# Nanobody swaps against FliT

The target is the flagellar protein FliT from a Rhodospirillales bacterium.

Target sequence: MLTDLYAQLTRLHGDLQKLVAAPCRDDDAAQLFARIAAIERKIVTFPPETIDDAIIKLQMLRMEAGGDLPDWQRQMLGQVVSVLKREAGSRQPAAT

Starting nanobody, numbered sequentially: EVQLVESGGGLVQTGDSLRLSCAASGSTFGISYMAWFRQAPGKQRELVARVSRDGDPGYADFAKVRFTISRDTAKQTVYLQMSSLRPEDTAVYYCAVLRFAAEYWGQGTQVTVSS

Computed backbone of the complex, before any changes:
């Protein structure tokens, strides 16, 4: 599921960032590069099936552009993501 | 596709300095990290330093005092300034790049530090 892959990706990026503040095993950093790249390949190729999957794809595109997006483009993407998050919540009925 | 070319290695004496360079070319959009690794004969490859797309550096403990990583975004080039070199720094130094959905490695440049 794309949601689980995106959570793993977010955690691995955090682990890689922590190398600035704390010691880390050297082979762990090389493994993080490979793990991040592999998860990103899965997210790119796996078709979205739910609104949550579509949100993940949009958030990945926004993150890949980073700070290069003009403020108006970031604002527009954020507005779209916010609407999709509300629609995903309203479309998930209570579990039977 | 990203191509990586390392340069700046060589034979030096204990106490010397060297500056390694790694130029990235090709499809360089989406590079999140650039890094230097090293591998001595018979040992595991180990991280020396890495720099994020925002320019934030990180170092292995052995490198924190003597080495400086920097990045020239306009040239898509990462540098490793090595100072106070010791014989235990002798290794092949590899440039690595994490680009979206892929990792890339250079061919390596030899650094040899004699006593």
């Amino acid at each position: 599921m794309l949601t689980d892959l995106y959570a793993q990706l977010t955690r691995l990026h955090g682990d890689l960032q922590k190398l600035v503040a704390a010691p880390c095993r050297d082979d762990d950093a090389a493994q993080l590069f490979a793990r991040i790249a592999a998860i990103e390949r899965k997210i790119v190729t796996f078709p979205p099936e739910t609104i949550d999957d579509a949100i993940i794809k949009l958030q990945m595109l926004r993150m890949e552009a980073g700070g290069d997006l003009p403020d108006w483009q970031r604002q527009m993407l954020g507005q779209v993501v916010s609407v999709l998050k509300r629609e995903a919540g309203s479309r998930q009925p209570a579990a039977t | 596709e990203v191509q990586l070319v390392e340069s700046g290695g060589g034979l030096v004496q204990t106490g010397d300095s060297l500056r390694l360079s790694c130029a990235a070319s090709g499809s360089t959009f989406g590079i999140s990290y650039m890094a230097w690794f090293r591998q001595a004969p018979g040992k595991q490859r180990e991280l020396v330093a890495r720099v994020s797309r925002d320019g934030d550096p990180g170092y292995a403990d052995f490198a924190k005092v003597r080495f400086t990583i920097s990045r020239d975004t306009a040239k898509q080039t990462v540098y490793l300034q090595m100072s106070s070199l010791r014989p235990e720094d002798t290794a092949v130094y590899y440039c690595a790049v994490l680009r979206f959905a892929a990792e890339y490695w250079g061919q390596g440049t030899q650094v040899t530090v004699s006593s």

All structures and outcomes here are computed predictions, not measurements.

## L98->V and F100->Y

Is L98->V with F100->Y, in the binder's CDR3, positive, negative or null for predicted affinity?

Negative, most likely. These swaps shorten one hydrophobic side chain and add a hydroxyl to another. Neither the start nor the mutant docks convincingly, so contacts cannot explain the drop. The start remains the working design.

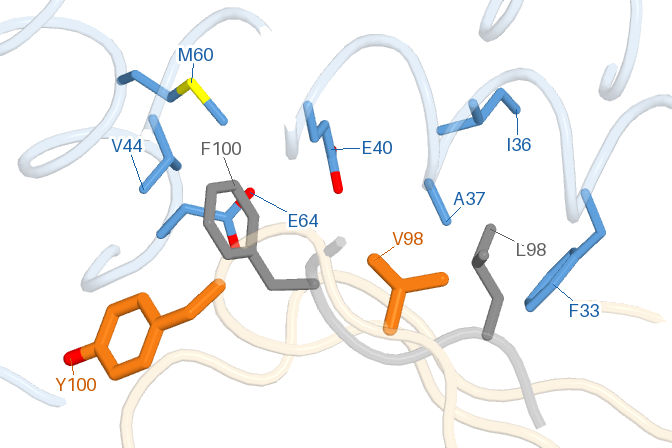
F100->Y and L98->V near target F33, I36, E40 and V44, with old side chains gray, new ones orange and target residues blue. Each close-up shows one of several predicted models, with close polar atoms joined by dashes; only those that persist from model to model count as bonds in the text.

## Y59->T

Would Y59->T in CDR2 strengthen the binder's grip?

No, predicted binding stays roughly where it was. Replacing the ring with a small polar group leaves the placement uncertain, and Y59 stays.

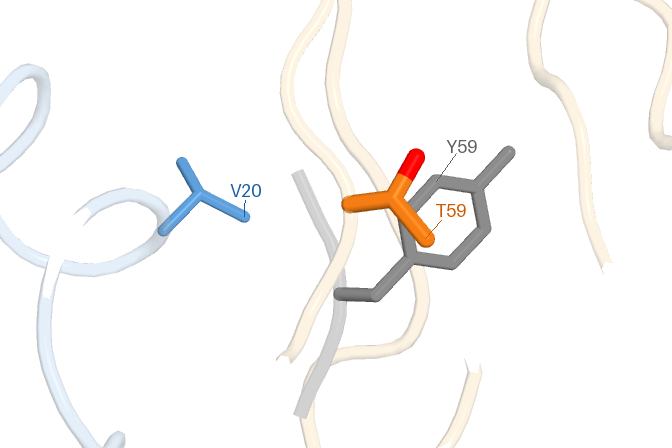
Y59->T beside target V20.

## F29->R, P57->I and E103->D

How does a mutant with F29->R, P57->I and E103->D, one in each CDR, fare against the working design?

About equally, by prediction. There is still no reliable binding geometry to interpret, and none of the swaps is kept.

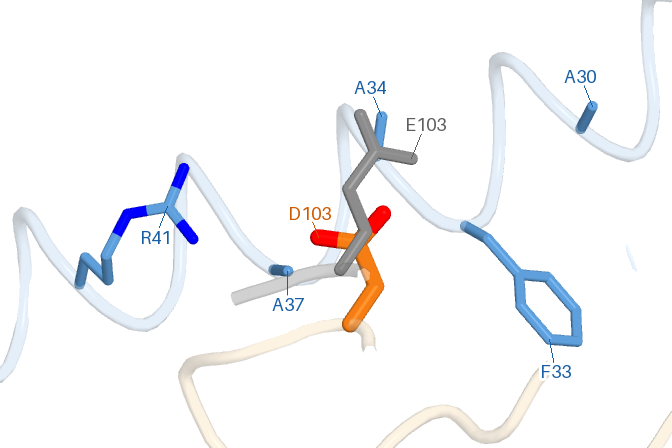
E103->D with target A30, F33, A34, A37 and R41.

## Y33->H and F100->K

How would you rate Y33->H in CDR1 with F100->K in CDR3?

Probably negative for predicted affinity, so both are dropped. Trading large aromatics for more polar groups may remove useful hydrophobic surface, but no dependable model shows this.

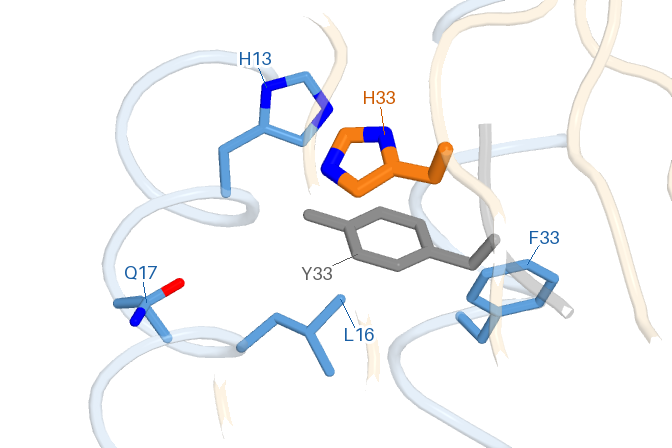
Y33->H with target H13, L16, Q17 and F33.

## F29->E, A96->Y and F100->H

Would F29->E in CDR1, with A96->Y and F100->H in CDR3, tighten binding?

No, the predicted grip weakens, and the start stands. Every mutant so far that replaces binder F100 does worse, though each carries other swaps and none settles on a clear site.

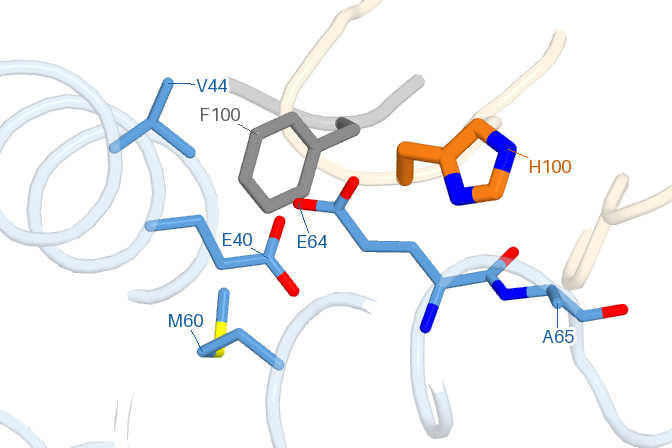
F100->H with target E40, V44, M60, E64 and A65.

## Y33->F and E103->R

How does Y33->F in CDR1 with E103->R in CDR3 compare with the working design?

It is predicted to fare worse and is discarded. A hydroxyl goes and a charge reverses, but the docking is too uncertain to blame either.

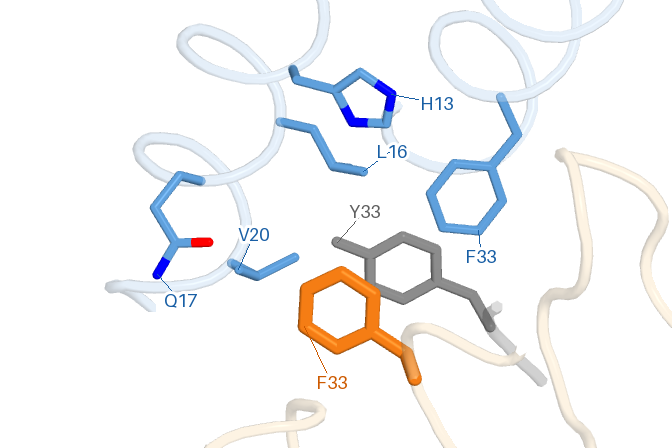
Y33->F with target H13, L16, Q17, V20 and F33.

## R50->L and A101->M

Is R50->L in CDR2 with A101->M in CDR3 positive, negative or null?

Strongly positive for predicted affinity, and this becomes the working design. A well-defined complex now appears. Binder L50 rests against target V20, a better chemical match for leucine than for arginine. Binder M101 lies along target E40, R41 and V44, with backbone hydrogen bonds to E40 and R41. Methionine can nestle against the carbon stems of charged residues, so either swap, or both, may anchor the binder.

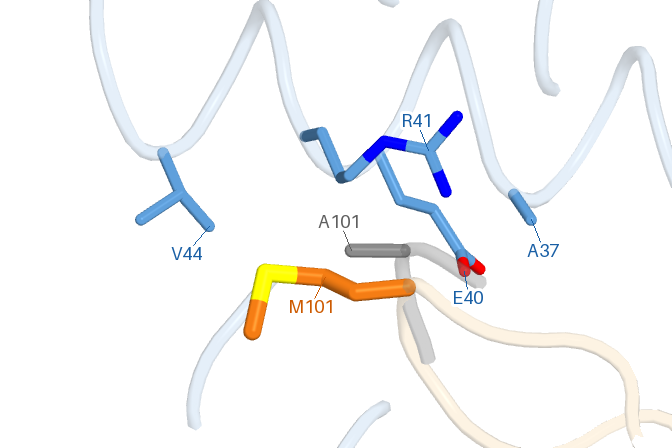
A101->M with target A37, E40, R41 and V44.

## L50->R, P57->L and R99->Q

Would L50->R and P57->L in CDR2, with R99->Q in CDR3, strengthen the grip?

No, predicted binding weakens, and all are dropped. Binder R50 gives up packing on target V20 and hydrogen-bonds to the backbone of L16 and Q17. Binder position 57 loses its light touch on V20, while 99 still grazes target E40. Elsewhere, binder A96 meets target F33 and binder L47 leaves target A29. The new hydrogen bonds may not repay the lost hydrophobic contact.

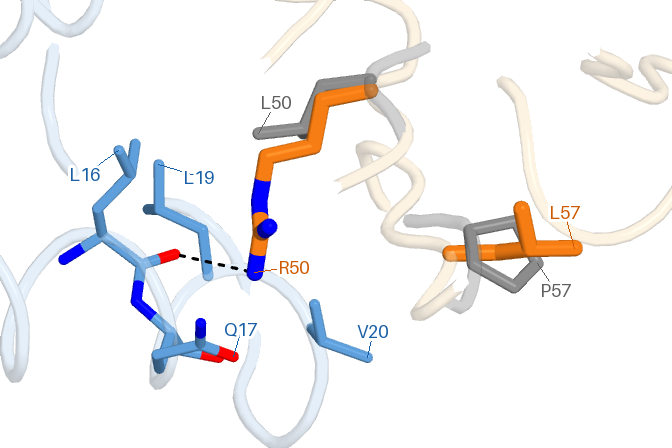
L50->R and P57->L with target L16, Q17, L19 and V20.

## G58->T and E103->K

How does G58->T in CDR2 with E103->K in CDR3 fare?

Far worse, by prediction, so neither is kept. Binder T58 presses on target V20, which glycine only brushed, and K103 lies on target F33 and A34 as glutamate did. The binder shifts, bringing its L47 onto target V20 and its L50 onto target L16. Despite the added contacts, threonine may crowd the interface, or lysine may suit that nonpolar patch poorly.

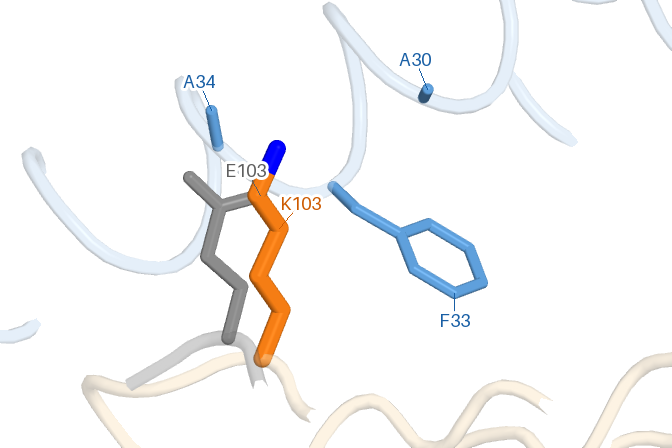
E103->K with target A30, F33 and A34.

## Y59->T

How would you rate Y59->T in the current working design?

Positive for predicted affinity, and it is adopted. Both side chains only skim target P23, but binder L50 now packs against P23 and framework E46 forms a salt bridge with target R25. The smaller residue perhaps lets the binder settle against this target loop. The same swap made little difference before the binder had a defined site, so context matters.

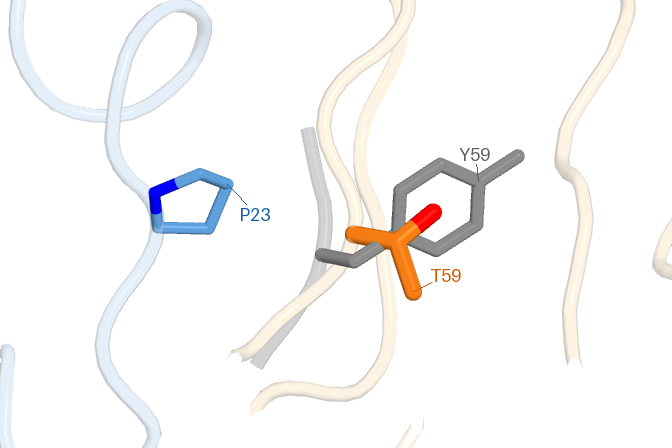
Y59->T beside target P23.

## A102->S

Would A102->S in CDR3 improve the binder's hold?

No, predicted binding is about unchanged, and A102 stays. Serine, like alanine, hardly reaches target A37 and R41. A new hydrogen bond from binder R53 to the backbone of target E64 brings no clear benefit.

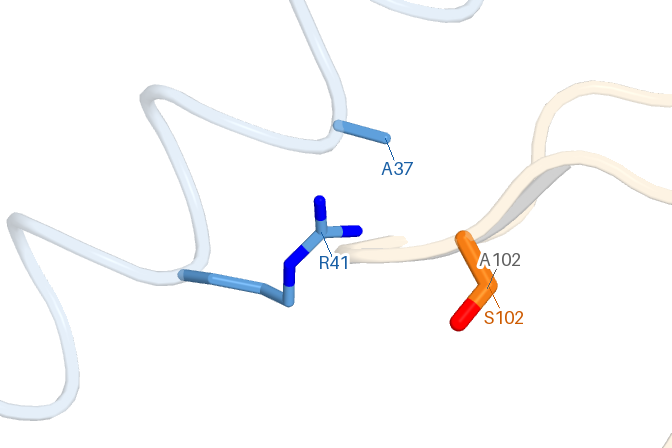
A102->S with target A37 and R41.

## F29->R, R99->Q and E103->L

How does F29->R in CDR1, with R99->Q and E103->L in CDR3, compare?

It is predicted to fare better, and all three carry forward. Binder position 29 trades packing on target A65 and D68 for a salt bridge with E64. Binder L103 covers target F33 and A34, where glutamate in the working design packed only on A34. Binder Q99 remains marginal at target E40, and binder L50 exchanges target P23 for F33. Both the charge pairing and the hydrophobic cover plausibly help, but their shares cannot be separated.

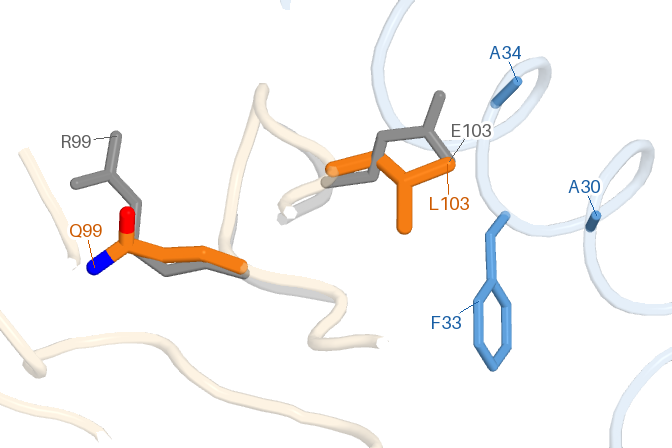
E103->L and R99->Q with target A30, F33 and A34.

## A35->D

Is A35->D in CDR1 positive, negative or null?

Strongly negative for predicted affinity, so alanine stays. Both residues sit against target F33, and burying a carboxylate beside that ring is probably costly. Target R25 also loses its salt bridge with binder E46 and its packing with binder F62. Its separation from like-charged binder R38 evidently does not compensate.

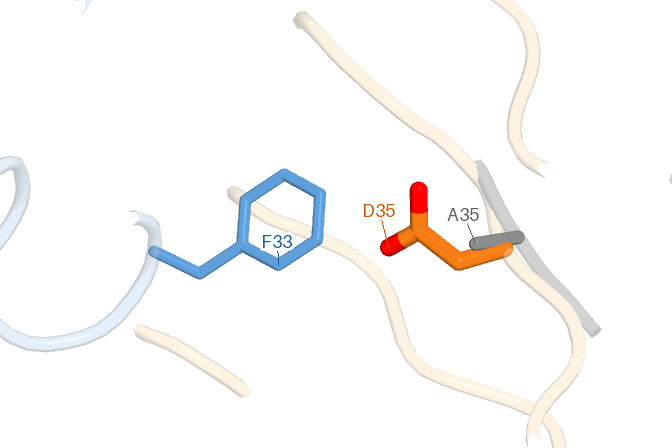
A35->D beside target F33.

## L98->I

Would L98->I in CDR3 strengthen the grip?

No, the predicted grip weakens sharply, and leucine stays. Binder L98 reaches target F33 and I36, whereas isoleucine keeps only F33. The framework contacts with target R25 vanish here too. Branching next to the backbone may spoil the fit, which would also agree with the earlier mutant carrying L98->V.

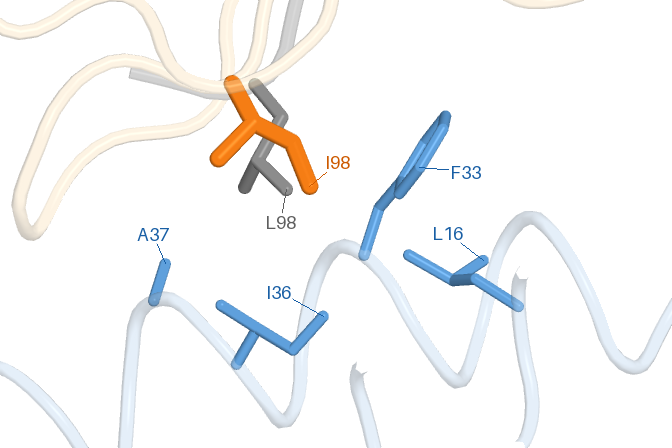
L98->I with target L16, F33, I36 and A37.

## R53->Y and L103->G

How does R53->Y in CDR2 with L103->G in CDR3 fare?

Worse, by prediction, and both are dropped. Binder R53 hydrogen-bonds to the backbone of target M63 and packs on G66, while tyrosine rests on G67 instead. Binder G103 abandons target F33 and A34, merely brushing A37. Either loss could outweigh a new hydrogen bond from binder Y33 to target Q17.

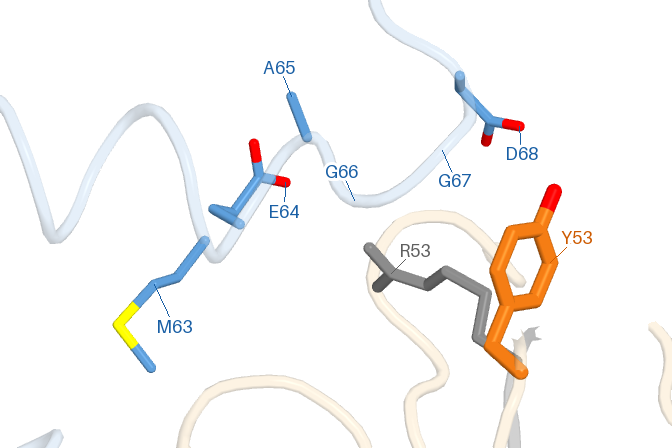
R53->Y with target residues M63 through D68.

## P57->L and A102->Y

How would you rate P57->L in CDR2 with A102->Y in CDR3?

Positive for predicted affinity, and both are kept. Before and after, binder position 57 only grazes target V20, and 102 only grazes target A37 and R41. The contacts do not explain the gain.

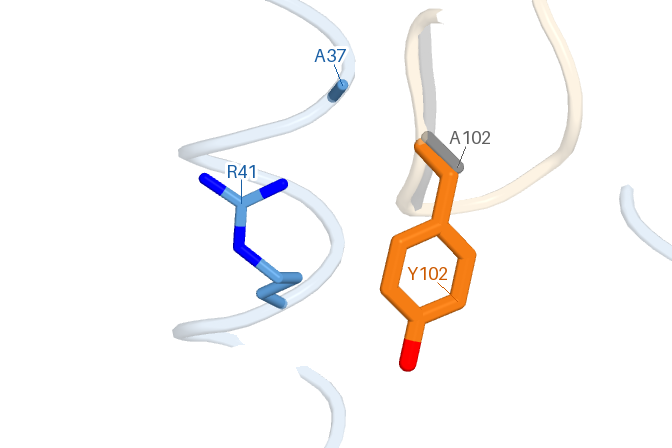
A102->Y with target A37 and R41.

## The resulting design

The best design overall combines F29->R, R50->L, P57->L, Y59->T, R99->Q, A101->M, A102->Y and E103->L. It has a confidently modelled interface and is predicted to bind far better than the start.

Final sequence: EVQLVESGGGLVQTGDSLRLSCAASGSTRGISYMAWFRQAPGKQRELVALVSRDGDLGTADFAKVRFTISRDTAKQTVYLQMSSLRPEDTAVYYCAVLQFMYLYWGQGTQVTVSS

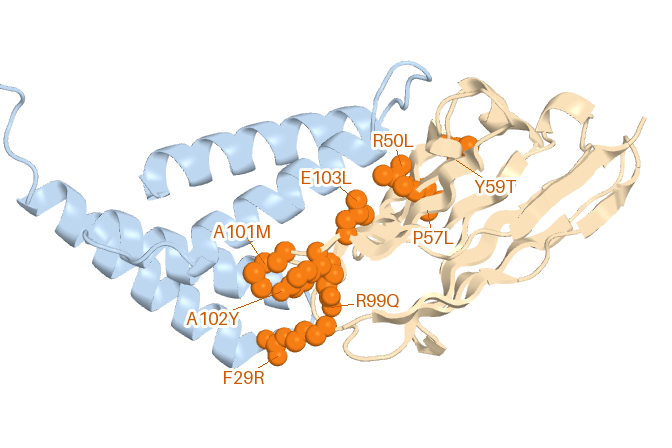
The whole final complex, with the target pale blue, the binder pale orange and side chains that differ from the start as orange spheres.

## What FliT wants from a binder

The predictions favor hydrophobic cover around target F33, supplied by binder Y33, A35, F37, L50, L98 and L103. The clearest evidence supports small, nonpolar alanine at 35 and leucine at 98. Binder L50 extends the cover to target L19 and V20, while framework F37, L47 and W105 rest on target A29 or A30.

In CDR3, the models favor large nonpolar side chains at 100 and 101. Binder F100 lies against target E40, V44, M60 and E64, and M101 combines packing with backbone hydrogen bonds.

Around this core, they favor matched polar partners: binder R29 with target E64, binder E46 with target R25, and binder R53 with the backbone of target M63. Threonine is preferred to tyrosine at binder 59.

The predictions argue against aspartate at binder 35 and isoleucine at 98. More tentatively, because these swaps came in combinations, they disfavor replacing F100, arginine at 50, threonine at 58, and a positive charge or glycine at 103.